Target, a PqqD family protein from the Terrabacteria group (possibly one domain of it): MKIKEGFLLRKMDGMGVVAPVGKASERFNGMATLNETGILLWETMQRETSRQGLIQALLAAYEVSEERAAQDVDAFLHKAREAGLVEE

Starting antibody Fv: VH: QVQLQESGPGLVKPSETLSVTCTVSGGPILRRGYAWGWIRQPPGKGLEWIGSIDYSGTTSYNPSLKSRVTISVDTSKNQFSLKLSSVTAADTAVYYCARGRHLKNIEDPNRWTLYFDHWGQGTLVTVSS VL: DIQMTQSPSTLSASVGDSVTITCRASQSIDDYLAWYQQKPGKAPKLLIYKASNLASGVPSRFSGSGSGTEFTLTISSLQPDDFATYYCQQDWDSPVTFGQGTKLEIK

Predicted complex (target, then binder):
């Protein structure tokens, strides 16, 4: 799974803003905000990855349990899928 | 298996610049979750953190050394280096380079770990006229 | 700067004993504390990180506990290889600081 093309991430001091560009702007009317873990997961999903790959990306950057990392990944994926951003 | 090896002159004259280089093998220096530190130990005494550099190139220095310290990375050689200017006899020590686990706290993103899981063997630098 | 104070400065014990070394921080550091072992002429070796997590390859007779300002390193059933100097280190705030060390000597 990976993020669909047509979205731009802009980073500002621990925050990320995602906006559609080009043809994606015809289907997506808003911007999304990402916290620091969301930015890392978004960047990891710019190429093909798995749920476990996303968990490992968090564990490599944060002092966090695998259980907590899995919770954050699942919340991110739920949000991204509801917004139609994920290519399965 | 990451390995670190210090190198540099063992003798430095007072008022000159102490320079030590750490060569890293078994993995790249620039990797998220790691920082690279210098720690020194005067003979028969305890450990003093000098400073570190993270994967983004951000440096952090011990204020006790004031602005005498520079830490830099050479990615082409997979090395990081310490320069300590205007040295005195008080700077005589064994100088260690070390890899630190530099992990962000998820609930307080301004909070980072820095504990050193791999160390070089150390190199003695003597400051003497 | 956060000062780290170890006690005792020197500890004598016999092979097979259990010993406890204490580290006190001048302010709360949550669990941001590491323990190192250093033998003469050698680099420090990480034993414990985040107060209680055993580093890879370290024997289970080593254990750490504590949070806030008071921390302990416990070594059960001392082996000849355990006679060394031990340092605590906080990584809560910059600068990173070490305790003054505890020398564990054979009785």
């Amino acid at each position: 799974m990976k993020i669909k093309e047509g979205f731009l991430l802009r980073k500002m001091d621990g925050m990320g803003v995602v906006a559609p560009v080009g043809k994606a702007s015809e289907r997506f009317n808003g911007m999304a905000t990402l916290n620091e873990t969301g930015i890392l997961l978004w960047e990891t999903m710019q190429r093909e990855t798995s749920r476990q790959g996303l968990i490992q990306a968090l564990l490599a950057a944060y002092e966090v349990s695998e259980e907590r990392a899995a919770q954050d990944v699942d919340a991110f994926l739920h949000k991204a899928r509801e917004a139609g951003l994920v290519e399965e | 298996q990451v390995q670190l090896q210090e190198s540099g002159p063992g003798l430095v004259k007072p008022s000159e610049t102490l320079s030590v280089t750490c060569t890293v093998s078994g993995g790249p220096i620039l990797r998220r979750g790691y920082a690279w530190g210098w720690i020194r130990q005067p003979p028969g005494k305890g450990l003093e953190w000098i400073g570190s550099i993270d994967y983004s190139g951000t440096t952090s220095y011990n204020p006790s050394l004031k602005s005498r310290v520079t830490i830099s990375v050479d990615t082409s050689k997979n090395q990081f280096s310490l320069k300590l200017s205007s040295v005195t006899a008080a700077d005589t020590a064994v100088y260690y380079c070390a890899r630190g686990r530099h992990l962000k706290n998820i609930e307080d993103p301004n909070r980072w770990t820095l504990y050193f899981d791999h160390w070089g063997q150390g190199t003695l630098v003597t400051v003497s006229s | 700067d956060i000062q780290m104070t170890q006690s005792p400065s020197t500890l004598s014990a016999s092979v097979g004993d259990s010993v406890t070394i204490t580290c006190r921080a001048s302010q709360s550091i949550d669990d941001y504390l590491a323990w190192y072992q250093q033998k003469p002429g050698k680099a420090p070796k990480l034993l414990i990180y985040k107060a209680s997590n055993l580093a890879s390859g370290v024997p289970s007779r080593f254990s750490g506990s504590g949070s806030g300002t008071e921390f302990t390193l416990t070594i059960s059933s001392l082996q000849p290889d355990d006679f060394a100097t031990y340092y605590c280190q906080q990584d809560w705030d910059s600068p990173v600081t070490f305790g003054q060390g505890t020398k564990l000597e054979i009785k």

The site comprised helical target residues, including Glu36, Thr37, Leu40, Ala61 and Arg68, and a loop running from Tyr62 to Val64. CDR-H3 made most of the starting contacts, with help from VH Arg32 in CDR-H1 and VL Lys50 in CDR-L2. Binder residues are labelled VH or VL and numbered sequentially along each chain; unlabelled residues are the target's. All structures and binding effects here were computed, not measured, and remain predictions however plausible they seem.

## Variant 1: VH I106D

VH Ile106, in CDR-H3, lay against Thr37, Tyr62 and Val64. Given aspartate there, the binder was predicted to bind far worse, and the starting design remained the working design. No reliable bound structure emerged. A short, charged side chain was probably a poor match for this largely nonpolar patch.

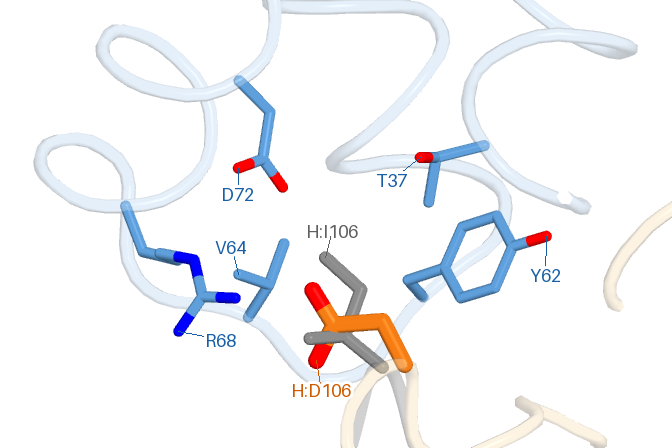
VH I106D near Thr37, Tyr62 and Val64, with the old side chain gray, the new one orange and target residues blue. In every panel, a dashed line is a polar contact in that particular model; the text goes by what most predictions agree on, which may be fewer bonds.

## Variant 2: VH I106Y

The same isoleucine, resting on Thr37, Tyr62 and Val64, was replaced by tyrosine. The modelled grip on the target was tighter than before, and this became the working design. VH Tyr106 kept all three contacts, reached Arg68 and Asp72, and hydrogen-bonded to Asp72. Its ring apparently preserved the nonpolar packing while carrying a hydroxyl out to a polar partner.

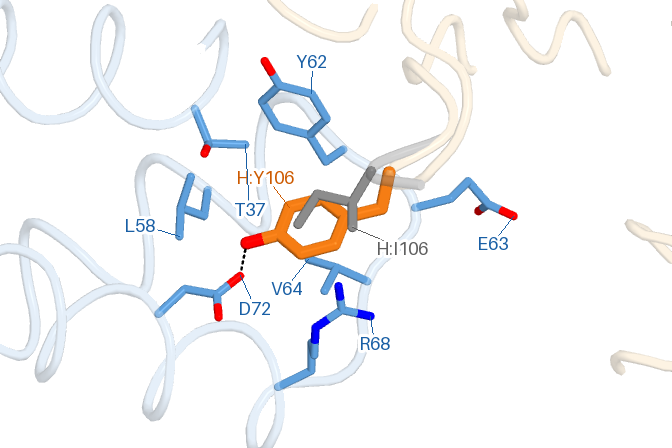
VH I106Y among Thr37, Tyr62, Val64, Arg68 and Asp72.

## Variant 3: VH K104R, P109T, Y115G

All three substitutions fell in CDR-H3. VH Lys104 formed a salt bridge with Glu36, packed against Tyr62 and made backbone-to-backbone hydrogen bonds with Ala61 and Glu63. VH Pro109 touched Glu36, and VH Tyr115 had no lasting contact.

With these in place, predicted binding was weaker than for the working design, which was retained. The arginine and threonine reproduced the old contacts and the glycine made none, so the contacts did not explain the loss. Removing a proline and adding a glycine may have loosened the loop.

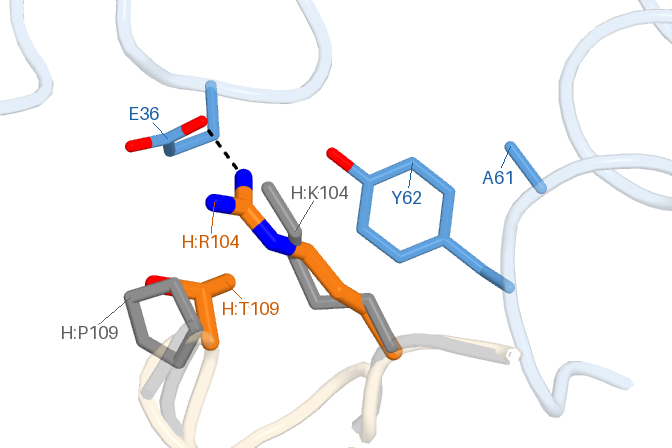
VH K104R and P109T beside Glu36, Ala61 and Tyr62.

## Variant 4: VH L103G

VH Leu103, in CDR-H3, covered Ala61, Tyr62 and Glu63. With glycine instead, the binder was expected to bind worse, and the substitution was dropped. VH Gly103 only grazed Ala61 and Glu63, and VL Lys50 lost its packing and salt bridge with Glu63. VH Arg101 gained hydrogen bonds to the backbone of Leu59, Ala60 and Tyr62, but these seemingly could not make up for the missing side chain.

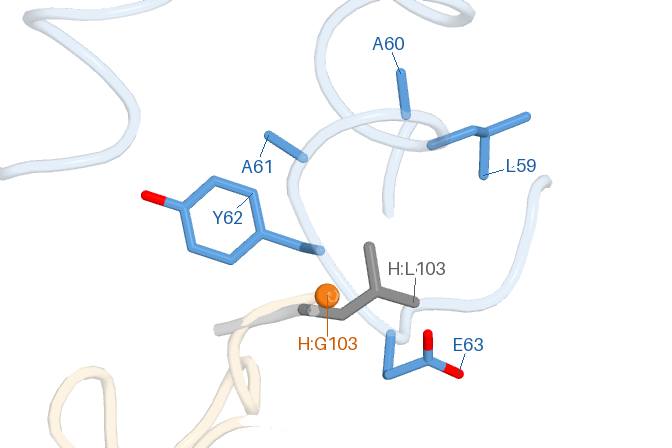
VH L103G beside the target stretch from Leu59 to Glu63.

## Variant 5: VH E107D

VH Glu107, in CDR-H3, formed a salt bridge with Arg68. The aspartate variant's computed grip was neither tighter nor looser, so the working design stood. The bridge survived, suggesting that a carboxylate one carbon shorter could still reach the flexible arginine.

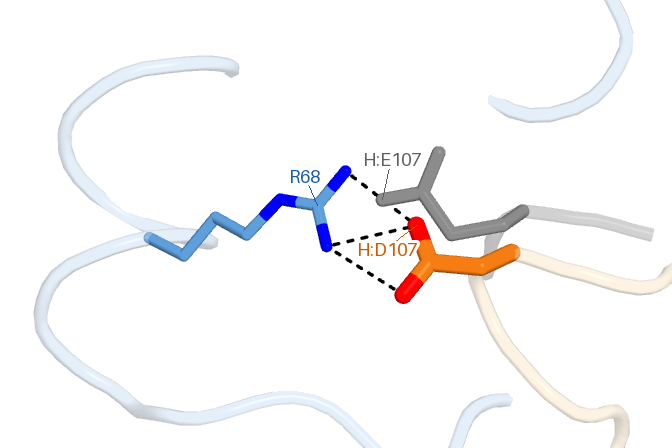
VH E107D opposite Arg68.

## Variant 6: VH L103F

Phenylalanine replaced VH Leu103 over Ala61, Tyr62 and Glu63. Predicted binding was far weaker than for the working design, and the leucine stayed. The variant had no credible docked arrangement to inspect. A rigid aromatic ring may have been too bulky so close to the target loop.

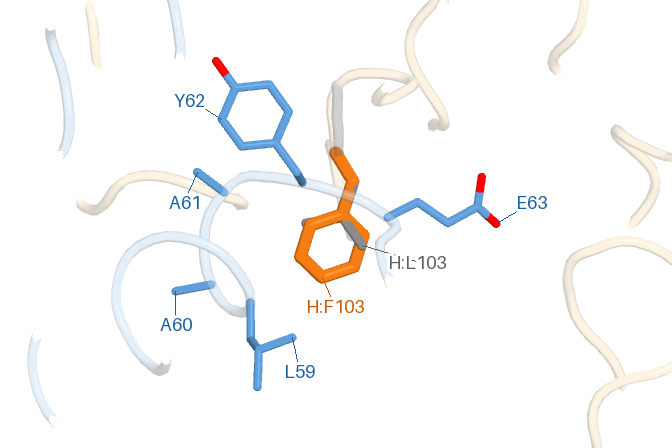
VH L103F next to Ala61, Tyr62 and Glu63.

## Variant 7: VH A35S, K104R, N105S

VH Ala35, in CDR-H1, made no steady contact, and VH Asn105 only brushed Tyr62. VH Lys104 bridged to Glu36, leaned on Tyr62 and paired with the backbone of Ala61 and Glu63. Given all three substitutions, the binder was predicted to bind worse, and none was kept.

VH Arg104 retained the lysine's interactions and added packing on Glu36, while the serines behaved like their predecessors, leaving the decline unexplained. Both variants containing K104R had fared worse, which cast suspicion on it without isolating it.

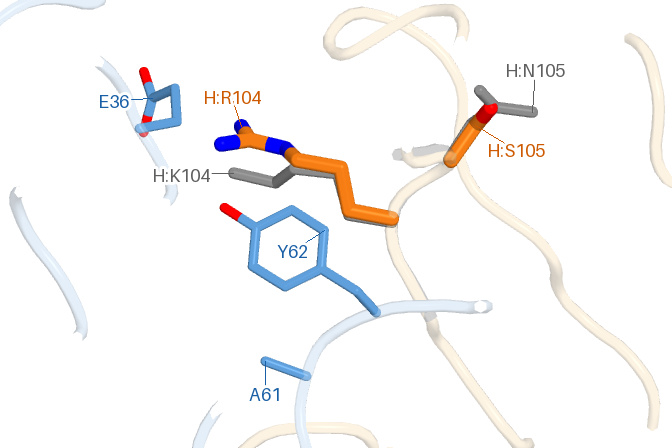
VH K104R and N105S near Glu36, Ala61 and Tyr62.

## Variant 8: VH K104G, Y106N, Y115R

VH Lys104 held Glu36 and the stretch from Ala61 to Glu63, VH Tyr106 spanned the patch from Thr37 to Asp72, and VH Tyr115 had no persistent partner. This variant's modelled grip was far looser than before, and it was discarded. No trustworthy complex was obtained. Losing the lysine's charge and the tyrosine's ring together was a likely cause, though the three effects could not be separated.

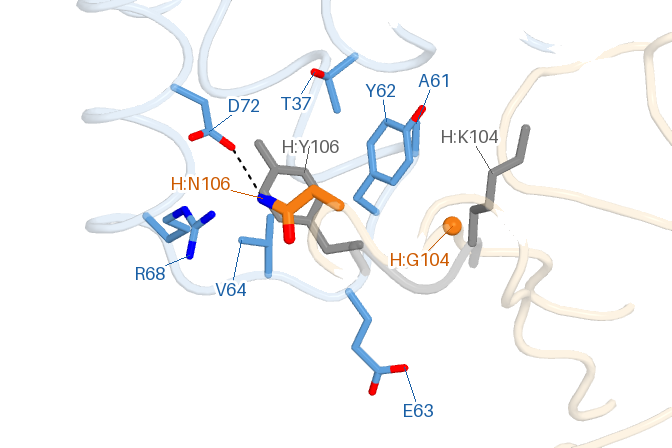
VH Y106N and K104G with Thr37, Ala61 to Val64, Arg68 and Asp72.

## Variant 9: VH W112S

VH Trp112, in CDR-H3, had no stable contact with the target. With serine in its place, predicted binding was stronger, and the variant became the working design. The serine made no steady contact either, but VH Arg32 left Ala61 and gained a salt bridge with Glu43. Any benefit was presumably indirect, perhaps because removing a bulky side chain let the binder's loops settle differently.

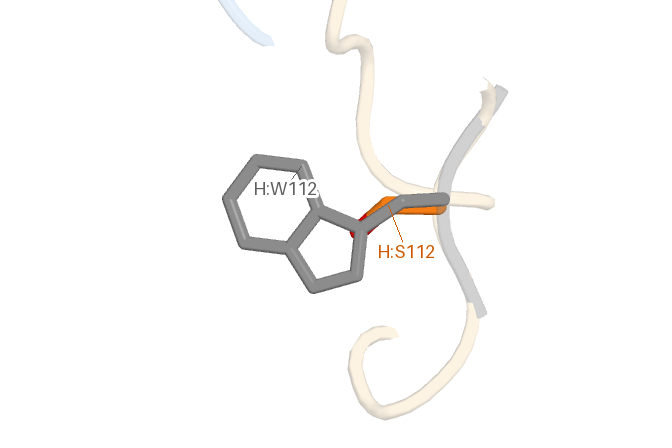
VH W112S, with no target residue close enough to be drawn.

## Variant 10: VH R32V, L103V, T113R

VH Arg32 lay on Leu40 and bridged to Glu43, VH Leu103 covered Ala61 to Glu63, and VH Thr113, in CDR-H3, touched Glu63. With these substitutions the binder was expected to bind better, and all three entered the working design.

VH Val32 now rested on Ala60 and Ala61, VH Val103 kept Tyr62 and Glu63, and VH Arg113 added a salt bridge to its packing on Glu63. VH Arg101 gained a hydrogen bond to the Ala60 backbone, while Glu63 lost a hydrogen bond from VL Tyr32 and packing from VL Lys50. The new charge pair and the nonpolar cover over the alanines were both plausible contributors, but neither was tested alone.

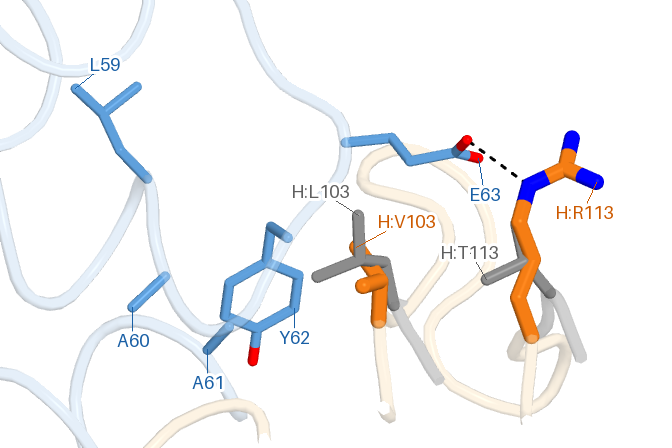
VH L103V and T113R along Leu59 to Glu63.

## Variant 11: VH V103P, N105F, Y106W

VH Val103 sat against Tyr62 and Glu63, VH Asn105 skimmed Tyr62, and VH Tyr106 covered its patch and hydrogen-bonded to Asp72. The variant's predicted grip was far looser, so the working design was unchanged. No dependable binding mode was found. Proline could have distorted the backbone beside VH Lys104, or the larger rings could have crowded the site; tryptophan also lacked the tyrosine's hydroxyl.

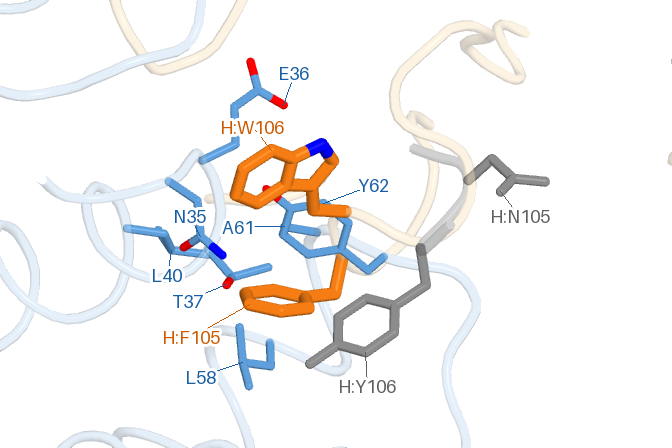
VH Y106W and N105F, overlaid on the working design's pose, near Glu36, Thr37, Leu40 and Tyr62.

## Variant 12: VH Y55H

VH Tyr55, in CDR-H2, made only glancing contact with Leu40. With histidine there, computed binding was about the same as for the working design, and the tyrosine was kept. The histidine had no steady contact, and VH Val103 slipped off Glu63. Both lost contacts appeared to be marginal.

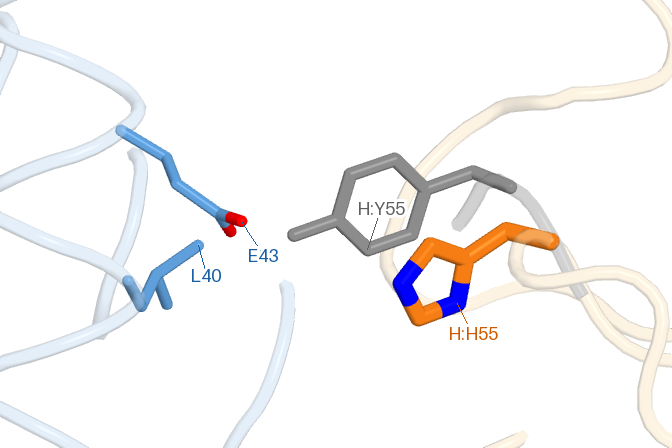
VH Y55H near Leu40 and Glu43.

## Variant 13: VH W36S, V103L, E107D

VH Trp36, in CDR-H1, had no lasting contact, VH Val103 touched Tyr62 and Glu63, and VH Glu107 paired with Arg68. Given these substitutions, the binder was predicted to bind much as before, and they were not adopted. The serine remained out of contact, the leucine packed only on Tyr62, the aspartate kept the salt bridge, and VH Pro109 lost Glu36. Barring offsetting effects, leucine and valine served similarly at VH 103, hinting that variant 10 owed its gain to its other substitutions.

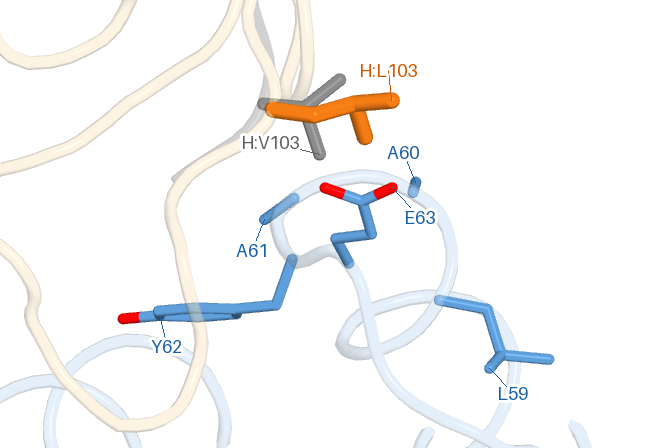
VH V103L beside Leu59 to Glu63.

## Variant 14: VH E107D

VH Glu107, still paired with Arg68, was changed to aspartate alone in the current working design. The modelled grip was essentially unchanged, and glutamate stayed. The salt bridge again persisted, so side-chain length seemed to matter little between these two acids.

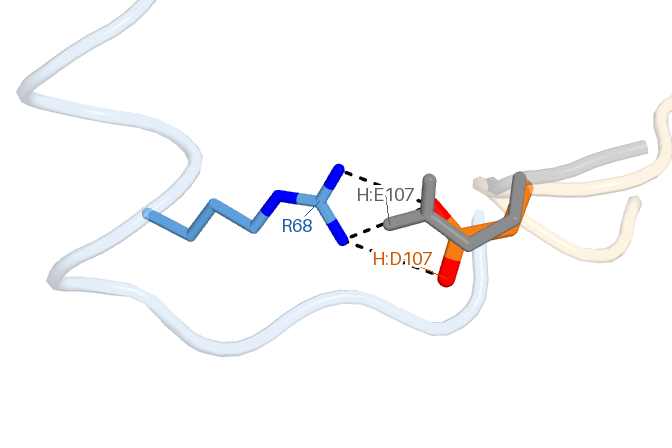
VH E107D facing Arg68.

## Variant 15: VH W36S

VH Trp36, which had no steady target contact, was changed to serine on its own. Predicted binding was about the same as for the working design, which was retained. The serine formed no contact, and VH Val32 lost its touch on Ala60 at no evident cost. The tryptophan probably contributed little to this interface, although its role in the antibody's stability was not examined.

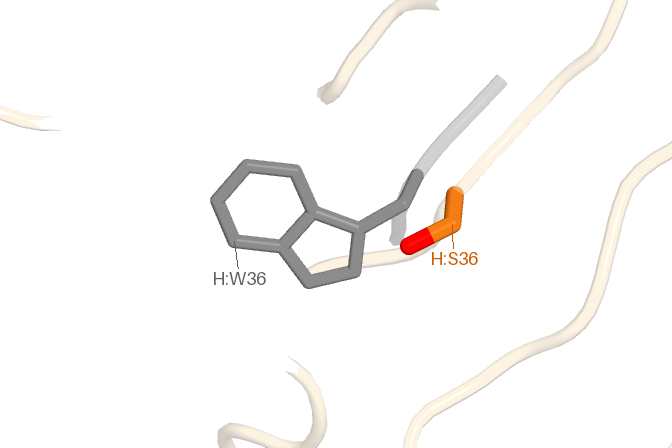
VH W36S, with no target residue near enough to be shown.

## The final design

The best design was variant 10, carrying VH R32V, L103V, I106Y, W112S and T113R. It was predicted to bind far better than the start, with moderate confidence in the modelled interface.

Final sequences: VH: QVQLQESGPGLVKPSETLSVTCTVSGGPILRVGYAWGWIRQPPGKGLEWIGSIDYSGTTSYNPSLKSRVTISVDTSKNQFSLKLSSVTAADTAVYYCARGRHVKNYEDPNRSRLYFDHWGQGTLVTVSS VL: DIQMTQSPSTLSASVGDSVTITCRASQSIDDYLAWYQQKPGKAPKLLIYKASNLASGVPSRFSGSGSGTEFTLTISSLQPDDFATYYCQQDWDSPVTFGQGTKLEIK

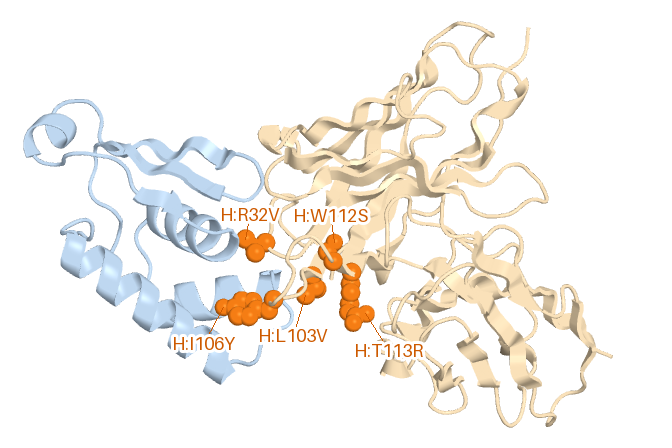
The whole final complex, with the target pale blue, the binder pale orange and side chains that differ from the start as orange spheres.

## What the predictions favored

The predictions favored a CDR-H3 lying along the target from Ala61 to Val64. At VH 106 they preferred tyrosine, whose ring covered Thr37, Tyr62 and Val64 and whose hydroxyl could reach Asp72. At VH 103 they favored a medium aliphatic side chain, valine or leucine. VH Lys104 paired with the target backbone and with Glu36, and every variant replacing it fared worse, though always alongside other substitutions.

Complementary charges surrounded this core: either acid at VH 107 for Arg68, and VH Arg113 and VL Lys50 for Glu63. VH Val32 covered Ala60 and Ala61, though it and VH Arg113 were supported only as part of a combination. Serine was favored over tryptophan at VH 112, apparently indirectly.

The clearest things to avoid were aspartate at VH 106 and glycine or phenylalanine at VH 103. Combinations that replaced VH Tyr106 while also putting glycine at VH 104 or proline at VH 103 were strongly disfavored too.